Side-chain replacements in a minibinder against a Flavisolibacter Rrf2 family regulator

The target was an Rrf2 family transcriptional regulator from Flavisolibacter, or possibly one domain of it, with the sequence: MLFSKSFGYAVRGVLYITLMQDSKQFVQAEEIAVQLSAPRYFMSKILKNLVKAGVLASSKGKTGGFTVNEKTRSLSLSFLAEITDGTDMFNKCVLRLQDCDVNNPCPVHEQMHGLRQRLQALLSSASINDLLHGDKEHFIKSIATAYKPTDFNDRYANRKSHRATNRITNGKR

The starting design was a 74-residue minibinder: GVTKEELRDFQRDMGLNDIDMNDPDDVEIVKEYIRETGGPFLQLLEDPEDPDRNIALAITLVDGELEAEIVELQ

Here is the predicted structure of the unmutated complex.
């Protein structure tokens, strides 16, 4: 996959918080997680990283909450992608060969480099504000999903059941 | 059991690879993870004397407090 799952949830989370500003200034992580069908811990980590990067602001209150700041709407999608996927994401090798560059090109290096640069240019020219259009209820529905990200225990549930009998827990085997 | 590579891949995919247990916000995220999944939260360890050793810190939640033990991975 070109982008991490975190990128999609970061963009959708920022859009949701931005759209909710008419109703509430601070939106709690639980509400965002429910609306985007994501685990709370997953959304909490994404939102924390967005605050650390200056995309969002948070309340230090007991319940915690997230809001936009004066720059949020003008931030580019490439800025968000760099937060969730790293600054080198547009230069990674699609074939997973060692670091692919002019000195160590994979077979498709030049074609993929050109495509990635066009993608980076596209995401750099698109802001959060550019994604906000249409009526609010319709747009919120379009960013909501019944998607459930795999978590560690769900992915390895059969292994966890076997591990409870003989593996990772309190004892060494 | 779980391999070192499987744990690394899962944590990178879920954005949990940069959890800092000295950061109170990240401690709370680990507690949320354990409450939601049943835990444990596994954090990779490096043994500087044996880099090939596959170990992790297994973190659980007992009476509202985190507890940890070192475990061997596959």
């Amino acid at each position: 996959m070109l982008f991490s799952k975190s990128f999609g949830y970061a963009v959708r989370g920022v859009l949701y918080i931005t759209l909710m500003q008419d109703s509430k200034q601070f939106v709690q992580a639980e509400e965002i997680a429910v609306q985007l069908s994501a685990p709370r811990y997953f959304m909490s980590k994404i939102l924390k990283n967005l605050v650390k990067a200056g995309v969002l602001a948070s309340s230090k209150g007991k319940t915690g909450g997230f809001t936009v700041n004066e720059k949020t709407r003008s931030l580019s999608l490439s800025f968000l992608a760099e937060i969730t996927d790293g600054t080198d994401m547009f230069n990674k090798c699609v074939l997973r060969l060692q670091d692919c560059d002019v000195n160590n090109p994979c077979p498709v290096h030049e074609q993929m480099h050109g495509l990635r640069q066009r993608l980076q240019a596209l995401l750099s020219s698109a802001s959060i504000n550019d994604l906000l259009h249409g009526d609010k209820e319709h747009f919120i529905k379009s960013i909501a999903t019944a998607y459930k990200p795999t978590d560690f225990n769900d992915r390895y549930a059969n292994r966890k059941s076997h591990r409870a009998t003989n593996r990772i827990t309190n004892g060494k085997r | 059991g779980v391999t070192k590579e499987e744990l690394r891949d899962f944590q990178r995919d879920m954005g949990l690879n940069d959890i800092d247990m000295n950061d109170p916000d990240d401690v709370e995220i680990v507690k949320e993870y354990i409450r939601e999944t049943g835990g444990p939260f596994l954090q990779l360890l490096e043994d500087p004397e044996d880099p090939d050793r596959n170990i992790a810190l297994a973190i659980t939640l007992v009476d509202g407090e985190l507890e940890a033990e070192i475990v061997e991975l596959q």

The site included a basic helical stretch of the target bearing R40, Y41, K45 and K48, together with K5 near the N-terminus and a helix containing F152. No binding was measured, and every structure and outcome described here was computed. Each trial applied replacements to the binder ranked best at that point, termed the working design.

(1) D13W, E69H and E72M together were predicted to bind far more loosely than the starting design. Binder D13, in the first helix, had formed a salt bridge with target K5, whereas strand positions 69 and 72 had no steady target contact. The variant could not be placed reliably on the target. Loss of the charge pair was a plausible cause, although it was not isolated.

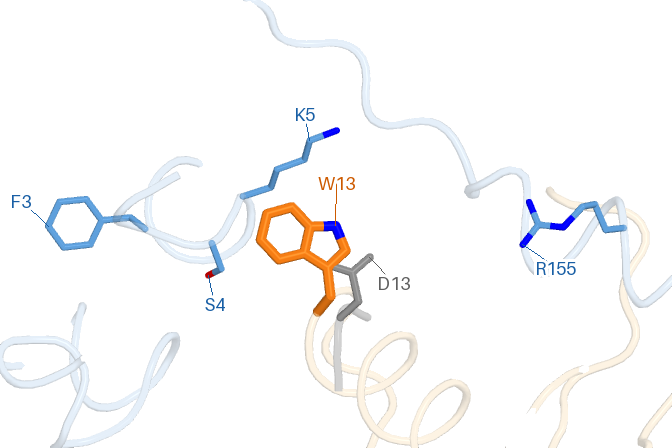
D13W near target K5 and R155, with the old side chain in gray, the new one in orange and target residues in blue. These views use one predicted model apiece and draw its polar contacts as dashes; the text follows the consensus of the predictions, so the two can differ.

(2) With E32L, predicted binding improved, and the variant became the working design. The glutamate, in the binder's second helix, had lain against target R40 and Y41, forming a salt bridge with R40 and a hydrogen bond with S44. Leucine kept only the packing on Y41. Elsewhere, binder T37 came to rest on Y41, and D13 gained hydrogen bonds with target K5 and S6. A nonpolar neighbour for the tyrosine ring may have been worth more than the polar contacts, which compete with water.

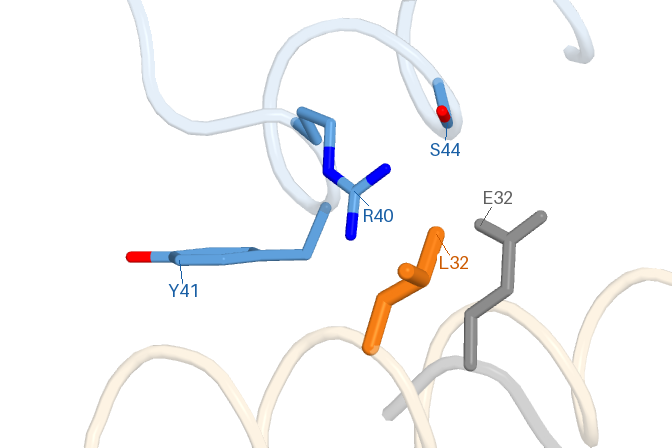
E32L beside target R40, Y41 and S44.

(3) The variant carrying D18E, E65K and Q74E appeared to bind less strongly in the model, and was set aside. Binder loop residue D18 had paired with target K45, but the longer glutamate only grazed K45 and N49. Positions 65 and 74 had little contact before or after. Side-chain length may therefore have mattered at 18, although the replacements were not separated.

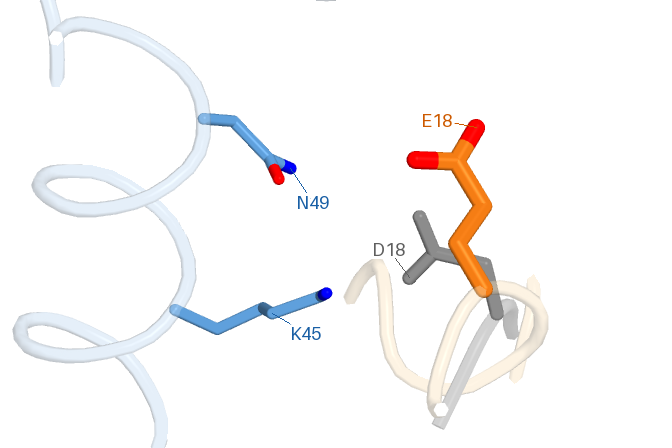
D18E beside target K45 and N49.

(4) L32M was predicted to be on par with the working design, so leucine was retained. Methionine still lay against target Y41 and also reached R40 and S44, while binder E69 lost its packing on target R163. Either flexible or branched nonpolar character seemed adequate at position 32.

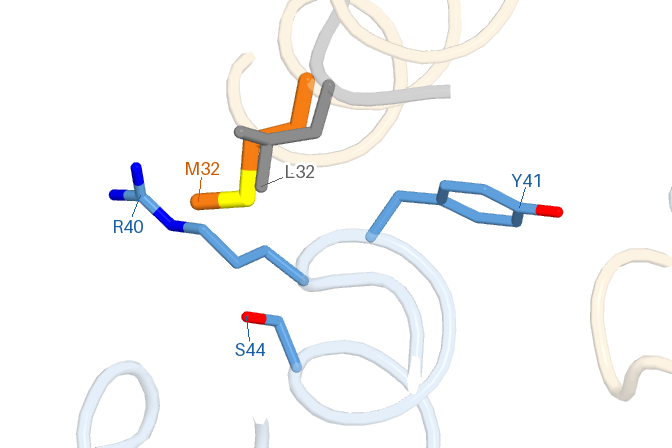
L32M beside target R40, Y41 and S44.

(5) With F10R, expected binding was far poorer, and the replacement was dropped. In the first helix, binder F10 had packed against target F152. Arginine instead contacted and hydrogen-bonded to target Y156. The binder shifted, losing the hydrogen bond from its T37 to target N153 and its strand contacts with target I168 and R163. The ring against F152 probably helped seat the binder in a way that a charged chain could not.

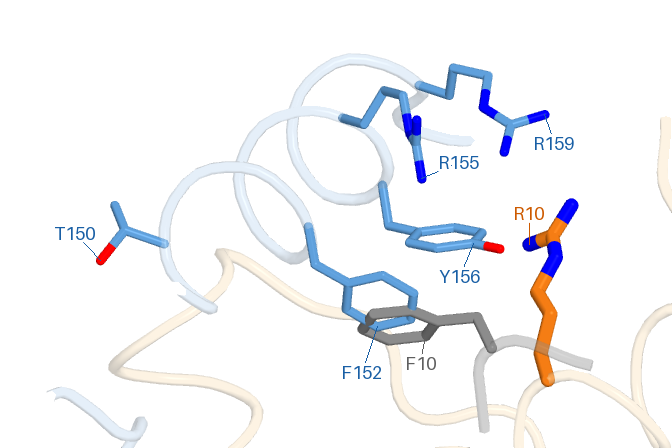
F10R near target F152, R155 and Y156.

(6) The L32M, P51E and V71I variant appeared to bind about as strongly in the model, leaving the working design unchanged. Methionine rested on target Y41 and S44, and loop position 51 had no steady contact in either form. Binder V71 had packed on target S161, whereas isoleucine merely brushed K160. The result agreed with the earlier tolerance of methionine.

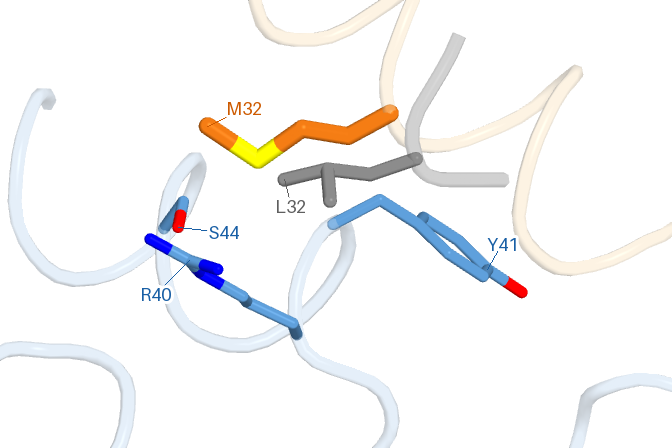
L32M in the triple variant, beside target R40, Y41 and S44.

(7) L32E, Y33F and I70E were predicted to loosen binding and were not kept. Glutamate at 32 recovered its bonds to target R40 and S44. Binder F33 still packed on target Y41 and also met Y156, while position 70 lost its faint contact with target H162 to A164. The binder moved, and its V2 and L7 left target Y156 and F152, respectively. The decline was consistent with trial 2, but could not be assigned to position 32 alone.

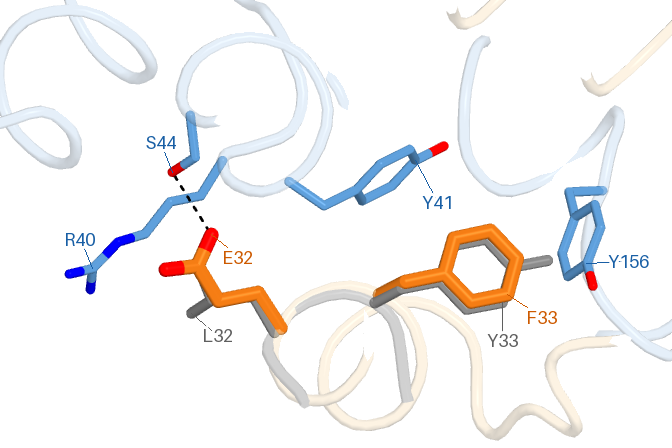
L32E and Y33F near target R40, Y41, S44 and Y156, with the old binder laid onto the new pose.

(8) With F10W, L16M and E67W, predicted binding was comparable, and the working design stood. Tryptophan at 10 preserved the packing on target F152 and added a hydrogen bond to the backbone of target T150. Methionine at loop position 16 stayed on target Y41 and extended to K45, while W67 made no steady contact. Unlike arginine, a larger aromatic residue appeared acceptable at 10, at least in this combination.

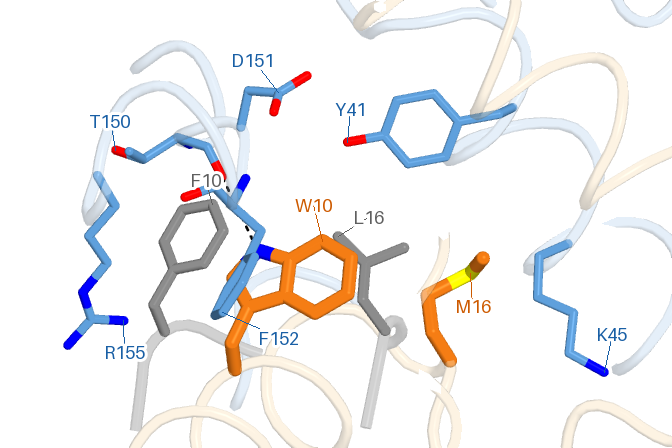
F10W and L16M near target Y41, K45, T150 and F152.

(9) The D13P, Y33I and L66F variant appeared to bind far less strongly in the model, and was discarded. All three binder positions had been engaged: D13 with target K5 and S6, Y33 with Y41, and L66 with I168, through both packing and a backbone hydrogen bond. No dependable binding arrangement emerged. Proline removes the charge and tends to disrupt helices, but the other replacements may also have contributed.

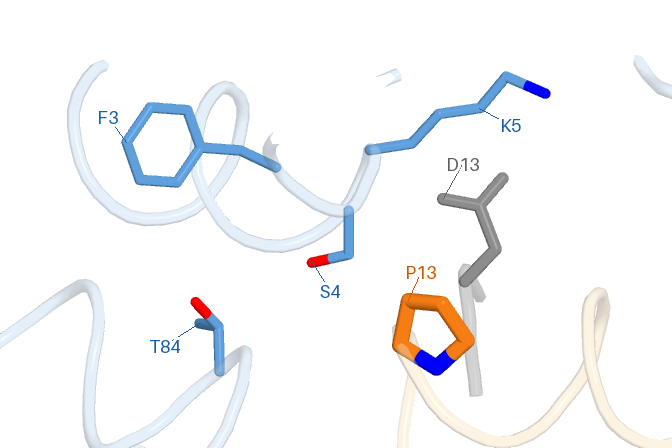
D13P near target S4 and K5, with the variant laid onto the earlier design's pose.

(10) D25N was predicted to bind more loosely than the working design and was not adopted. Both side chains, in the binder's second helix, packed against target K48. Small gains and losses elsewhere did not explain the result. Since asparagine is similar in size but neutral, negative charge near this lysine-rich surface may have helped even without a direct salt bridge.

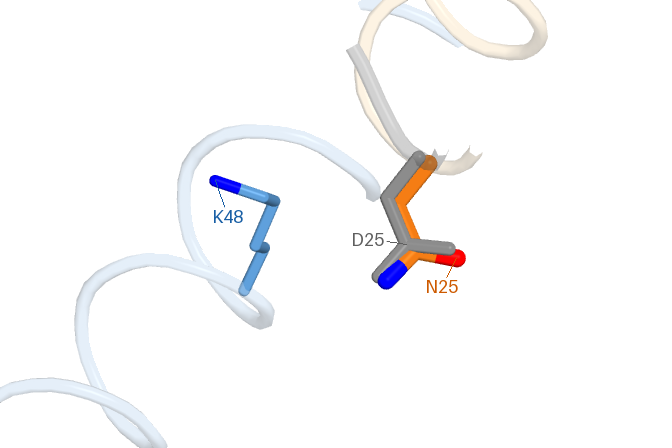
D25N beside target K48.

(11) With D13N, D23E and E36D, expected binding was far poorer, and none was retained. Binder D13 and D23 had paired with target K5 and K48, respectively, while E36 had hydrogen-bonded to the backbone of target R40 and Y41. The complex could not be modelled with confidence. Although conservative in appearance, these replacements removed a charge and altered the reach of two carboxylates, and any of them could have been responsible.

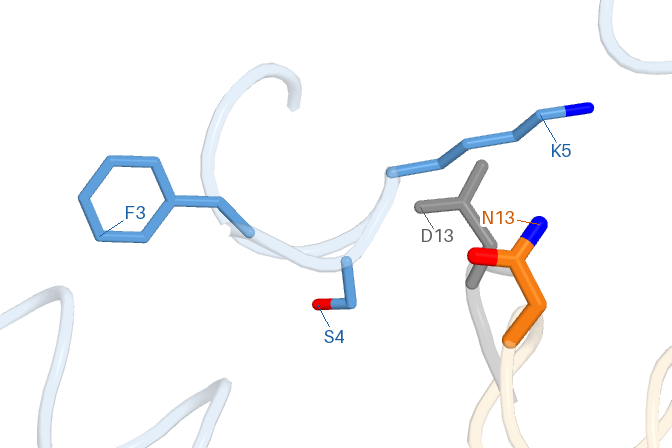
D13N near target F3, S4 and K5.

(12) The M14Q, G39Q and A58F variant appeared to bind more strongly in the model, and became the working design. In the first helix, binder M14 had packed on target Y41 and F42, whereas glutamine hydrogen-bonded to Y41. Position 39 lost a backbone hydrogen bond to target N153, and 58 remained without steady contact. The binder settled differently: its D18 gained hydrogen bonds to target K45 and N49, while its D13 and T37 lost theirs. The new polar contacts may have outweighed those losses, but no single replacement could be credited.

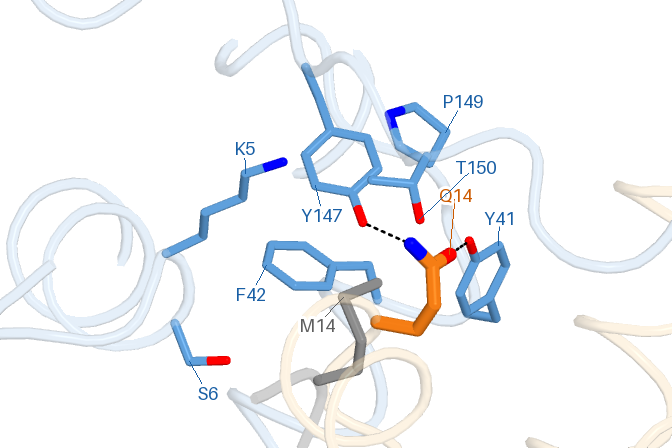
M14Q near target Y41, F42 and Y147.

(13) V2I, Y33F and V71I were predicted to tighten binding, and all were carried forward. Binder V2 had touched target Y156, and the larger isoleucine also reached F152. F33 kept the packing on target Y41 without the tyrosine hydroxyl. Strand position 71, by then lacking steady contact, came to lie against target R159 and S161. Fuller nonpolar packing was a plausible explanation. Y33F and V71I had also appeared in variants that did not improve, so their individual value remained uncertain.

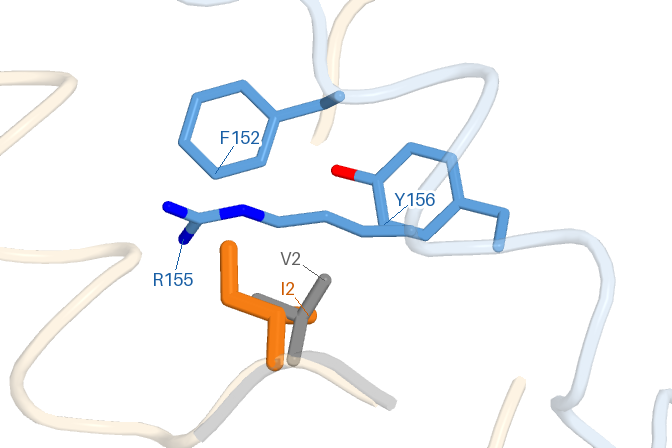
V2I near target F152, R155 and Y156.

(14) With D18Y, predicted binding was far poorer, and aspartate was retained. Binder D18 had formed a salt bridge with target K45 and a hydrogen bond with N49. With the bulky, neutral tyrosine, no reliable placement was found. Together with trial 3, this suggested that the position required a short acidic side chain.

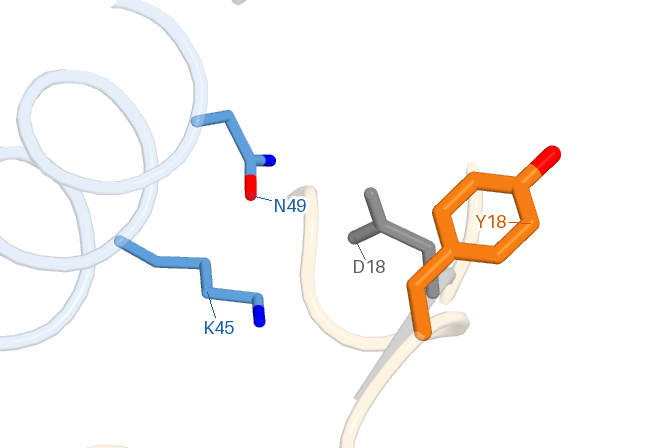
D18Y beside target K45 and N49.

(15) The D13K variant appeared to bind far less strongly in the model, and was rejected. Binder D13 had still been paired with target K5, and the lysine variant yielded no trustworthy complex. Repulsion between like charges may have added to the loss of the salt bridge. Because this replacement was made alone, it supported a role for D13 in trials 1, 9 and 11.

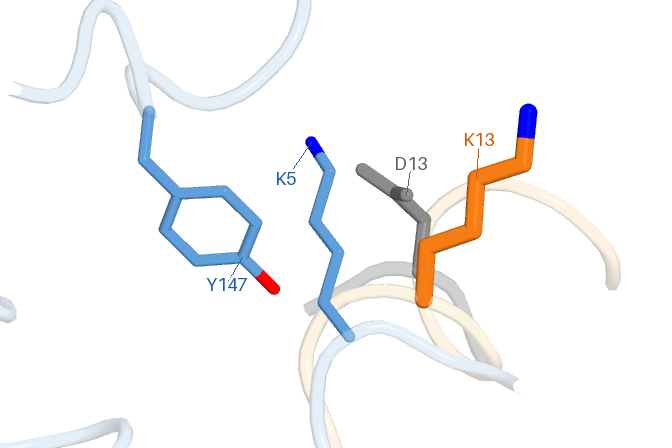
D13K near target K5 and Y147, with the variant laid onto the earlier design's pose.

The best design overall came from trial 13 and carried V2I, M14Q, E32L, Y33F, G39Q, A58F and V71I. It was predicted to bind far better than the starting design, with a confidently modelled interface. Its sequence was: GITKEELRDFQRDQGLNDIDMNDPDDVEIVKLFIRETGQPFLQLLEDPEDPDRNIALFITLVDGELEAEIIELQ

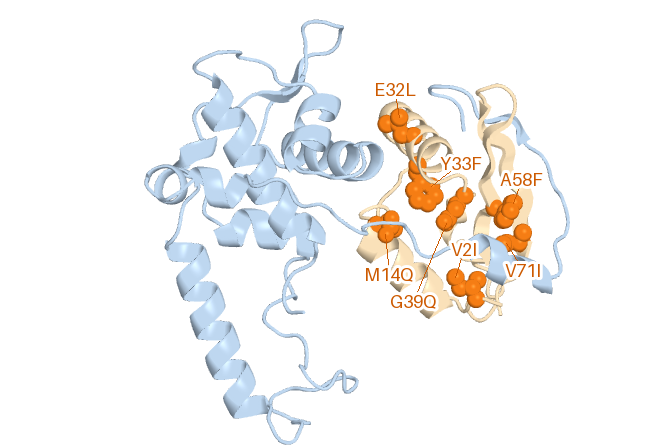
The final complex, with the target in pale blue, the binder in pale orange and side chains differing from the start as orange spheres.

The predictions favored a binder that met the target's lysines with acids and its aromatic rings with nonpolar side chains. The clearest preferences were for aspartate at binder position 13, facing target K5, and at 18, facing K45 and N49. Aspartate was also preferred at 25, beside K48 and K60. Binder D23 and D26 completed the acidic patch and E36 bonded to the target backbone, although none was tested alone.

Around target Y41, the predictions favored leucine or methionine at binder position 32, with F33 and the hydrogen-bonding Q14 supported only in combinations. Target F152 called for an aromatic residue at binder position 10, joined in the best design by I2, while binder L66, A68 and I71 lay along the target's C-terminal stretch. The changes to avoid were replacing the aspartates at 13, 18 or 25, introducing arginine at 10, and restoring glutamate at 32, despite the salt bridge it offered.